User: A phenylalanine stands out at this site, on a loop near the target's C-terminus. The target is a bacterial MBL fold metallo-hydrolase, or a domain of one: MILEHFLLSVNETNCYVLGCRESGQAAIIDPGEWNEQLAAFLRDQKLTPRVVLLTHGHTDHTGGVSDLKRSASATVAAHPDNPLVEKPLRQGNVVEVGTLKLKVVEVPGHTEDSLAFAIGSEVFAGDALFAGSVGGTPDREAFERLTRSIREKLFSLGDDMVIHPGHGPATTVLIERVFNPFLMA

The starting binder is an antibody Fv: VH: EVQLVESGGGLVQPGGSLRLSCAASGFTISYNPMHWVRQAPGKGLEWVASINLEDGTTYYADSVKGRFTISADTSKNTAYLQMNSLRAEDTAVYYCARGLRRPPSGDYLGFGYWGQGTLVTVSS VL: DIQMTQSPSSLSASVGDRVTITCRASQDIFISLAWYQQKPGKAPKLLIYSADTLQSGVPSRFSGSRSGTDFTLTISSLQPEDFATYYCQQVIPYSPSRTFGQGTKVEIK

A model of the two together, with the target as the first chain:
């Protein structure tokens, strides 16, 4: 499996490319912009984007989708309420990228359309969980829903899972379970 | 360099209206929530309103709900505070502010950037 | 609404004194508390965020601490430039009500 991280200039959003070495097929997670670094990487690795995975509908995670689709025949997969969705995804659905299989995890609170994607020891959490923080929410009810979803659906995946957030550095379930001030007991 | 510049303050009669502007530079308001904070003469700081343009949500202090409207024009990189039905107790210096760092985490660290303030006087 | 009760409202101190200002939150805000300094005619300046982390450029004589919903700003040795008004603010990552304490004016004795 090829996994590459791109720090975008748009709001310093993290974009991820997952490539299947066997098929040359790729997923692009949260292309908040479409730029030459992304295009060059795909060409150099001989990767064909087949699916765009959106963690949620905010424009700093979705703004490059239109340009990407002009360059490649890729399907947008996201929560049904995401305005760009072509293939709706719900809790427990599996997205196939060549031989790679990503599990869909619903993590509402930051937005109600928020999804995370898990494969192997990797979790792409969007703006649900950050190193040392959590996504902002519109009210206390959404905050409690978010923190409950993180504990029940992300922490339950295991302490060794690597969390790839929508912004900022990678972390792990162990680190956030023990030290995150919004999630620790 | 992040800069915030308020304008539009002045003298207005009770029941009147005024629109404040906050011109932002060094960042885009599209991804950074904007906040208004006021300070009556000789008094403390009072948060007034916030806008998050990513999802279009707006928030108001109870003291201004129904009378004040926060908005923004992303093409001008400017936030606005429309103040209607003004009262004497709305007399204050009005500041616009931004979180210390970019969202998501930085807006919840406190306000790292402030404008110079614009005075609104509500007086007969 | 989350209310911030700040005390004292004012204090008098001499250069070199240790000064302590407190805020109490009406409910749990975790570490989501900021401290500001404001001088007359100026906008507030952020001193401390996340309850105890100094903002860049803030002298090390300033410190913050937390015990549950009680928060403390300490100036270990007051300097002439520290005579100002200090505010706490809750910044919890839900509800945008960014409530300030009423302020503490630090005056020369």
């Amino acid at each position: 499996m090829i996994l590459e991280h791109f720090l975008l200039s748009v709001n310093e959003t993290n974009c991820y490319v997952l490539g299947c070495r066997e098929s040359g097929q790729a997923a692009i997670i949260d292309p908040g912009e479409w730029n030459e670094q992304l295009a060059a990487f795909l060409r150099d690795q001989k990767l064909t984007p087949r699916v765009v995975l959106l963690t949620h509908g905010h424009t700093d995670h979705t703004g490059g989708v239109s340009d990407l689709k002009r360059s490649a025949s890729a399907t947008v997969a996201a929560h049904p309420d995401n305005p760009l969705v072509e293939k709706p995804l719900r809790q427990g659905n599996v997205v196939e990228v060549g031989t790679l299989k990503l599990k869909v995890v619903e993590v509402p609170g930051h937005t109600e359309d928020s999804l995370a994607f898990a494969i192997g020891s990797e979790v792409f959490a969007g703006d649900a969980l950050f190193a040392g923080s959590v996504g902002g929410t519109p009210d206390r009810e959404a905050f409690e829903r978010l923190t409950r979803s993180i504990r029940e659906k992300l922490f339950s995946l295991g302490d060794d899972m690597v969390i790839h957030p929508g912004h900022g550095p990678a972390t792990t379930v162990l680190i956030e379970r023990v030290f995150n001030p919004f999630l620790m007991a | 360099e992040v800069q915030l510049v308020e304008s539009g303050g002045g003298l207005v009669q009770p029941g009147g209206s005024l629109r404040l502007s906050c011109a932002a530079s060094g960042f885009t308001i599209s991804y950074n929530p904007m906040h208004w904070v006021r300070q009556a003469p000789g008094k403390g700081l009072e948060w007034v309103a916030s806008i998050n343009l990513e999802d279009g949500t707006t928030y108001y202090a109870d003291s201004v709900k129904g009378r004040f409207t926060i908005s923004a024009d992303t093409s001008k990189n400017t936030a606005y505070l429309q103040m209607n039905s003004l009262r004497a107790e709305d007399t204050a210096v009005y500041y616009c502010a931004r979180g210390l760092r970019r969202p998501p985490s930085g807006d919840y660290l406190g306000f790292g950037y402030w404008g110079q303030g614009t005075l609104v006087t509500v007086s007969s | 609404d989350i209310q911030m009760t700040q005390s004292p409202s004012s204090l008098s101190a001499s250069v070199g004194d240790r000064v302590t200002i407190t805020c109490r939150a009406s409910q749990d805000i975790f570490i989501s508390l900021a401290w500001y300094q404001q001088k007359p005619g100026k906008a507030p300046k952020l001193l401390i965020y996340s309850a105890d982390t100094l903002q860049s450029g803030v002298p090390s004589r300033f410190s913050g601490s937390r015990s549950g919903t009680d928060f403390t700003l300490t100036i270990s040795s007051l300097q002439p430039e520290d005579f100002a008004t200090y505010y706490c603010q809750q910044v919890i990552p839900y509800s945008p009500s960014r409530t300030f304490g009423q302020g503490t004016k630090v005056e020369i004795k």

How should I read the results?

Advisor: Structures and outcomes alike are model predictions, plausible but unmeasured. H: and L: mark the binder's heavy and light chains, each numbered sequentially; unprefixed residues, like that phenylalanine, Phe182, are the target's. Each round is compared with the parent sequence, the best so far.

User: Verdict on leucine in place of H:Arg102, tyrosine in place of L:Ile31 and glutamate in place of L:Pro93?

Advisor: Predicted to be very detrimental, with no reliable pose. In the parent sequence, H:Arg102 forms a salt bridge with Glu12, L:Ile31 touches Pro181, and L:Pro93 rests on Phe182 while hydrogen-bonding to Thr137, backbone to backbone. Leucine cannot pair charges, and glutamate may suit an aromatic neighbour poorly.

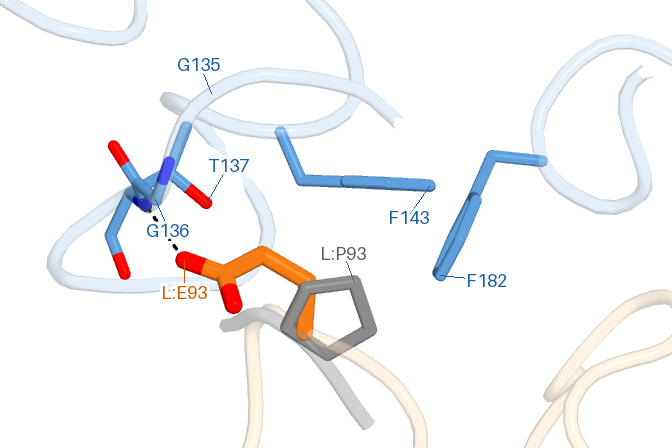
Glutamate in place of L:Pro93 near Thr137 and Phe182, with the old side chain gray, the new orange and target residues blue. These views use one predicted model apiece and draw its polar contacts as dashes; the discussion ignores those that don't recur across predictions.

User: How is recognition altered by alanine in place of H:Pro104, asparagine in place of L:Gln27, methionine in place of L:Ile31 and aspartate in place of L:Tyr94?

Advisor: Predicted recognition worsens sharply, again without a trustworthy pose. H:Pro104 normally meets Phe130 and His167, and L:Tyr94 lies against Asp139, Arg140 and Phe143. Shrinking both probably sacrifices packing, and aspartate might repel Asp139.

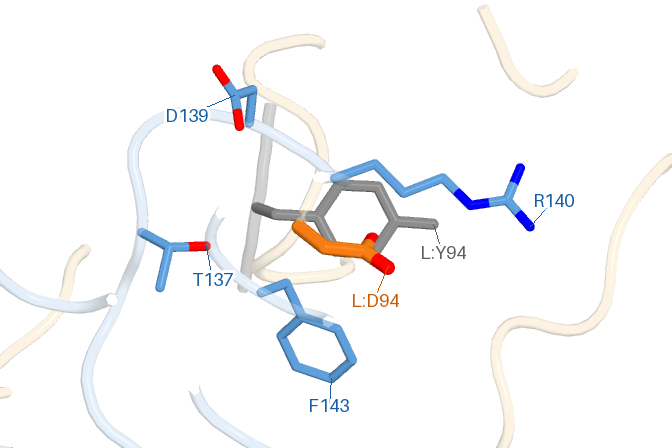
Aspartate in place of L:Tyr94, overlaid on the earlier pose near Asp139, Arg140 and Phe143.

User: Help me understand the effect of asparagine in place of H:Glu54 and proline in place of H:Ser105.

Advisor: Predicted recognition improves, making this the parent sequence. In CDR-H2, the glutamate sits near the like charge of Asp60; neutral asparagine hydrogen-bonds to Thr59 and Asp60, plausibly turning repulsion into attraction. In CDR-H3, the serine only grazes Ser133, whereas proline takes over the His167 contact from H:Pro104. Either edit could contribute.

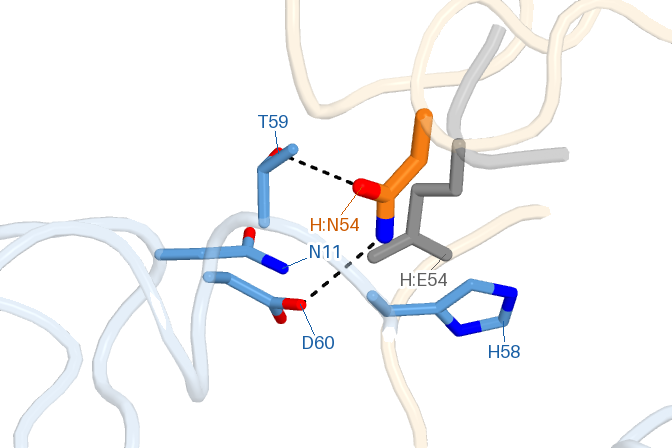
Asparagine in place of H:Glu54 near His58, Thr59 and Asp60.

User: Verdict on glycine in place of H:Tyr31, alanine in place of H:Arg101 and tryptophan in place of H:Tyr108?

Advisor: Detrimental, by prediction. Glycine trades the CDR-H1 tyrosine's packing against Val10, Asn11 and Asp60 for a backbone hydrogen bond to Asn11. Alanine loses arginine's faint contact with Asn11 and Glu12. Tryptophan's new hydrogen bond and packing with Ser133 apparently cannot compensate.

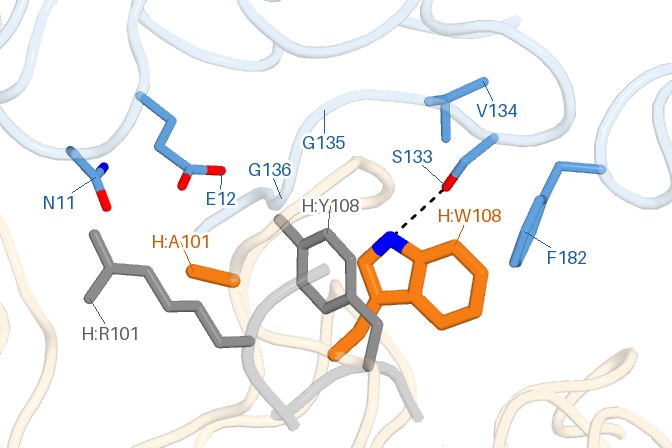
Tryptophan in place of H:Tyr108 and alanine in place of H:Arg101, with Asn11, Glu12 and Ser133.

User: How does recognition change with tyrosine in place of L:Ile31 and leucine in place of L:Tyr94?

Advisor: The prediction is much worse, and no dependable pose emerges. Leucine lacks the broad ring that lies along Arg140 and Phe143, while tyrosine may fit poorly beside Pro181.

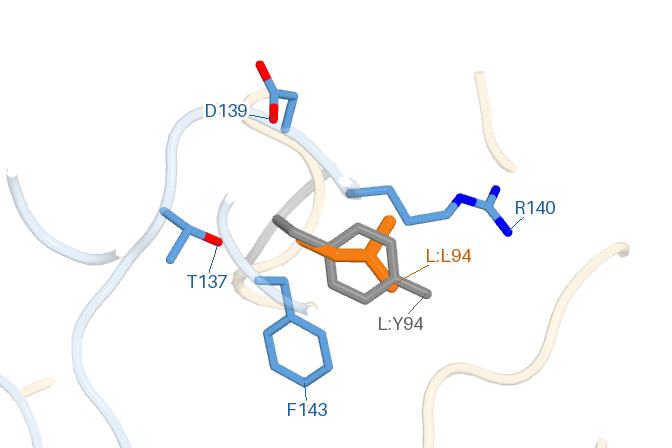
Leucine in place of L:Tyr94 near Asp139, Arg140 and Phe143.

User: I wonder about glycine in place of H:Pro103, valine in place of L:Ile92 and leucine in place of L:Ser97.

Advisor: Modelled recognition improves, and all three join the parent sequence. Proline rests on Gly168; glycine instead makes a backbone hydrogen bond to Asn11, as H:Tyr31 now does too. Added flexibility may let CDR-H3 settle there. Neither new CDR-L3 residue steadily touches the target, though indirect effects are possible.

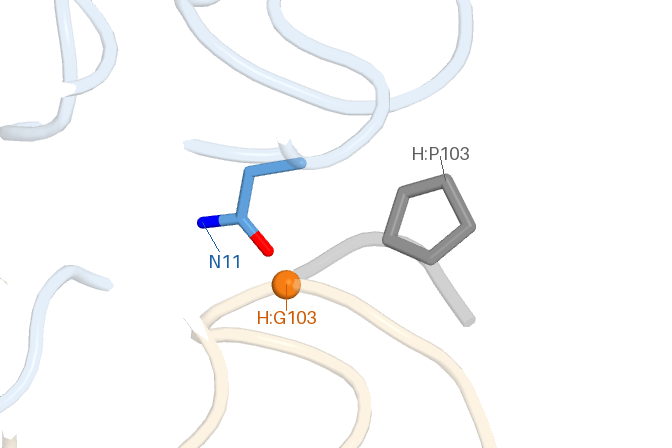
Glycine in place of H:Pro103 near Asn11, with the old binder overlaid on the new pose.

User: Verdict on leucine in place of H:Gly103 and valine in place of L:Phe30?

Advisor: Predicted to be detrimental. Leucine loses the Asn11 hydrogen bond and just brushes Gly168. In CDR-L1, phenylalanine spans Phe143 and Phe182; valine meets Pro181 and Phe182 but misses Phe143, probably weakening the aromatic cluster.

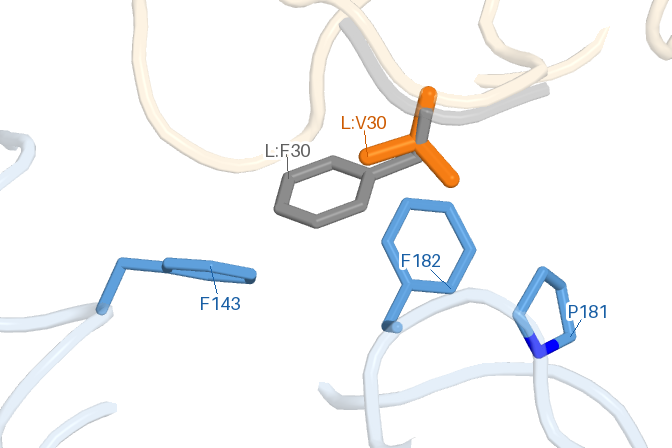
Valine in place of L:Phe30 near Phe143, Pro181 and Phe182.

User: How do proline in place of L:Phe30 and leucine in place of L:Pro93 alter recognition?

Advisor: Predicted recognition falls steeply. The new proline keeps Phe182 but also misses Phe143. Leucine retains the Thr137 bond and Phe182 contact, adding Val134 and Gly136. The missing aromatic ring may matter, as may losing proline's rigidity in CDR-L3.

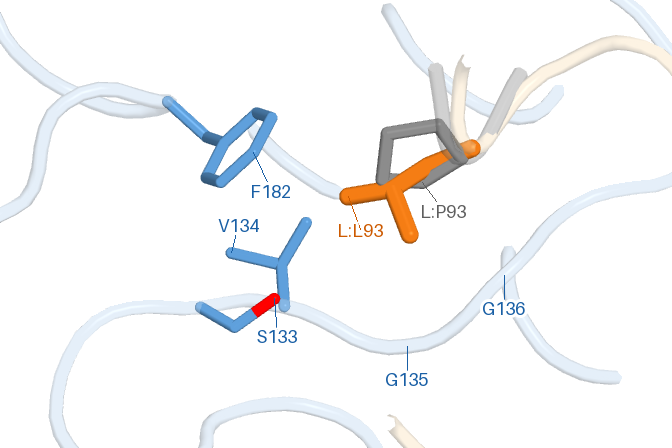
Leucine in place of L:Pro93 near Val134, Gly136 and Phe182.

User: Help me understand glutamine in place of H:Tyr31, methionine in place of L:Ile31, glycine in place of L:Ser32 and leucine in place of L:Tyr94.

Advisor: Recognition suffers greatly in the model. Glutamine abandons the patch around Val10 and Asp60 for Glu12. Leucine still meets Arg140 and Phe143 but cannot make tyrosine's hydrogen bond to Arg140. Methionine adds a backbone bond to Pro181, and glycine, like serine, skims Phe182. Bonds from H:Asn54 to Asp60 and H:Gly103 to Asn11 also vanish, so the damage looks distributed.

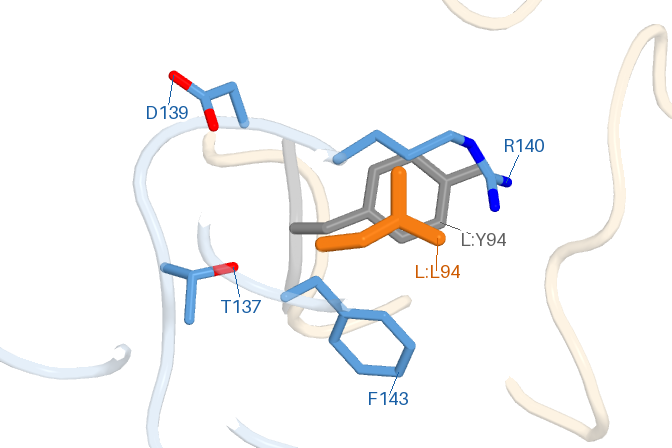
Leucine in place of L:Tyr94 beside Arg140 and Phe143.

User: Verdict on asparagine in place of L:Gln27 and tryptophan in place of L:Ile31?

Advisor: Strongly detrimental, the model predicts. Asparagine still grazes Arg140 and tryptophan still meets Pro181, so local contacts explain little. H:Gly103 loses its Asn11 bond and H:Tyr31 leaves Thr59, perhaps because the bulky ring shifts the binder.

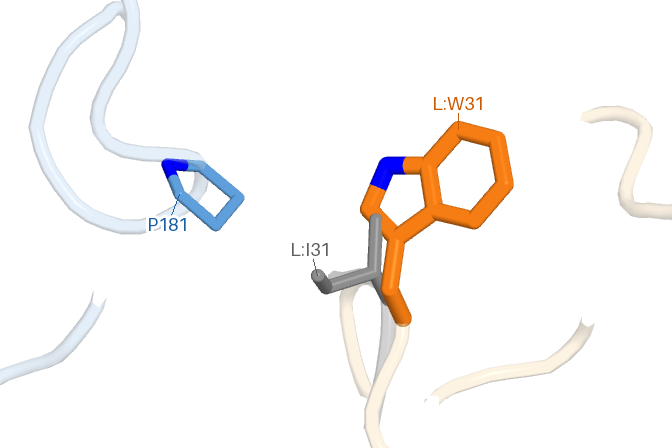
Tryptophan in place of L:Ile31 beside Pro181.

User: How is recognition affected by serine in place of H:Thr28, arginine in place of H:Ser30, serine in place of H:Thr57 and tyrosine in place of L:Phe30?

Advisor: Predicted recognition improves, and the parent sequence takes all four. Tyrosine preserves the aromatic packing against Phe143 and Phe182; the edited heavy-chain positions make no steady contact before or after. H:Arg101 gains hydrogen bonds to Asn11, while H:Tyr31 loses its own, and H:Pro104 regains Phe130. Which edit drives this is unclear.

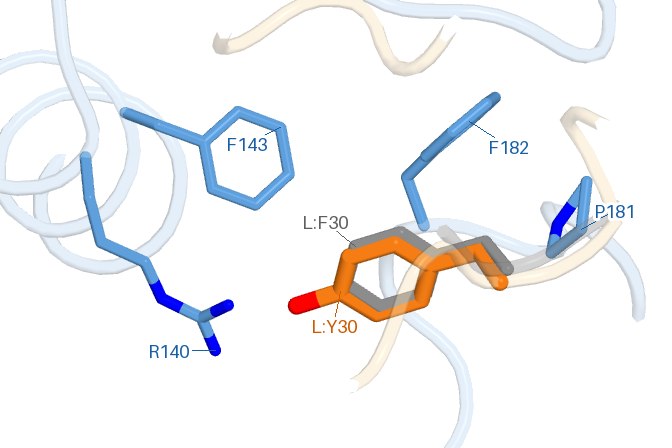
Tyrosine in place of L:Phe30 near Phe143 and Phe182.

User: I wonder about phenylalanine in place of H:Tyr31, asparagine in place of H:Arg101, leucine in place of H:Pro105 and aspartate in place of L:Pro93.

Advisor: Predicted recognition suffers badly, leaving no credible pose. Asparagine may be too short for arginine's bonds to Asn11, and aspartate puts charge beside Phe182. The tyrosine hydroxyl and the proline against His167 also go, so the cause is uncertain.

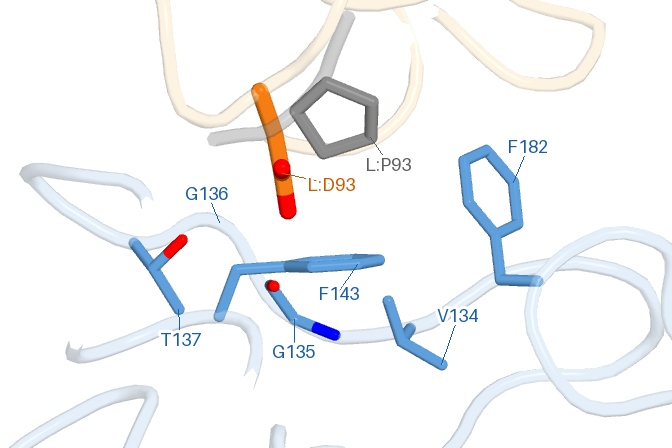
Aspartate in place of L:Pro93 near Thr137 and Phe182.

User: Verdict on asparagine in place of H:Tyr31, tyrosine in place of H:Asn54, isoleucine in place of L:Tyr30 and leucine in place of L:Ile31?

Advisor: Predicted to be highly detrimental. The new asparagine keeps Val10 and Asn11 but misses Asp60. The new tyrosine rests on His58, forfeiting hydrogen bonds to Thr59 and Asp60. Isoleucine loses Phe143, while leucine keeps Pro181. H:Arg101 also releases Asn11, so both chains appear to lose anchors.

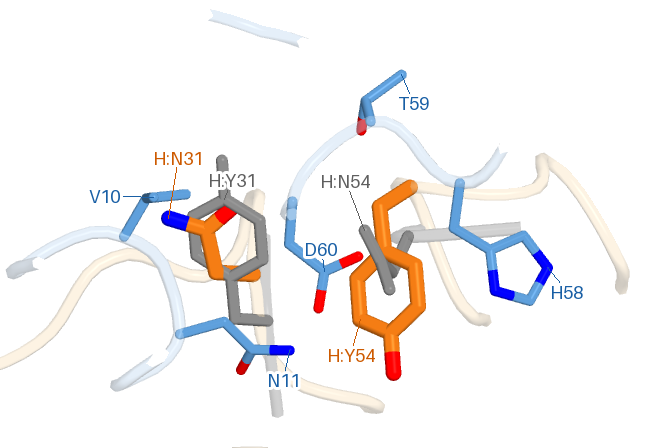
Asparagine in place of H:Tyr31 and tyrosine in place of H:Asn54, near Val10, Asn11, His58, Thr59 and Asp60.

User: How does recognition respond to glycine in place of H:Arg101, threonine in place of H:Tyr108 and isoleucine in place of L:Tyr30?

Advisor: It worsens greatly in the prediction. Glycine gives up the Asn11 bonds, threonine loses tyrosine's packing and hydrogen bond with Gly136, and isoleucine again exchanges Phe143 for Pro181. All three seem to lack the necessary reach.

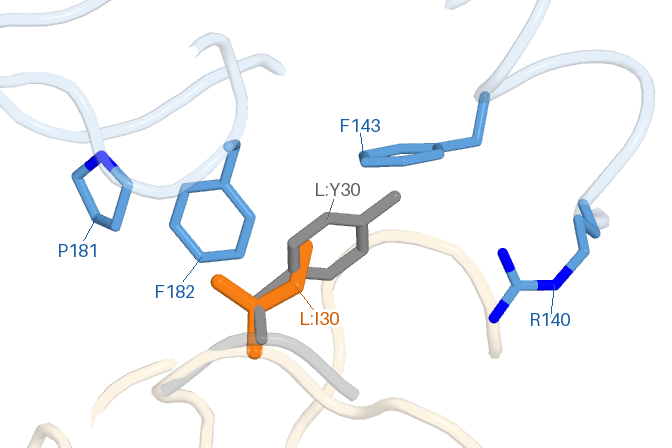
Isoleucine in place of L:Tyr30 near Phe143, Pro181 and Phe182.

User: Which design is best overall?

Advisor: The one combining the edits of rounds three, six and eleven, predicted to be far better than the start, with a confident interface: VH: EVQLVESGGGLVQPGGSLRLSCAASGFSIRYNPMHWVRQAPGKGLEWVASINLNDGSTYYADSVKGRFTISADTSKNTAYLQMNSLRAEDTAVYYCARGLRRGPPGDYLGFGYWGQGTLVTVSS VL: DIQMTQSPSSLSASVGDRVTITCRASQDIYISLAWYQQKPGKAPKLLIYSADTLQSGVPSRFSGSRSGTDFTLTISSLQPEDFATYYCQQVVPYSPLRTFGQGTKVEIK

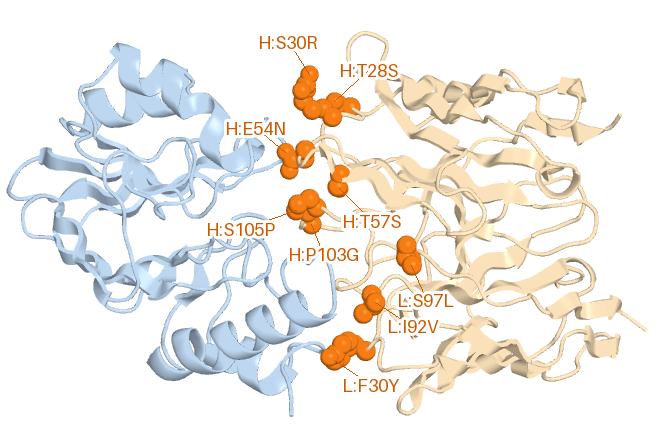
The final complex, target pale blue and binder pale orange, with side chains differing from the start as orange spheres.

User: What does this target want from a binder?

Advisor: Every round combines edits, so individual preferences are inferences. On the light chain, the predictions favor an aromatic ring at L:30 spanning Phe143 and Phe182, isoleucine at L:31 against Pro181, proline at L:93 by Thr137 and Phe182, and tyrosine at L:94 packing against and hydrogen-bonding to Arg140.

On the heavy chain, they favor tyrosine at H:31 over Val10, Asn11 and Asp60, and a neutral hydrogen-bonding asparagine at H:54 for Thr59 and Asp60. In CDR-H3, they favor arginine at H:101 reaching Asn11, glycine at H:103, prolines at H:104 and H:105 against Phe130 and His167, and tyrosine at H:108 on Gly136.

They disfavor negative charge at H:54, L:93 or L:94, swapping the contacting aromatics for smaller side chains, and replacing L:Ile31, even conservatively.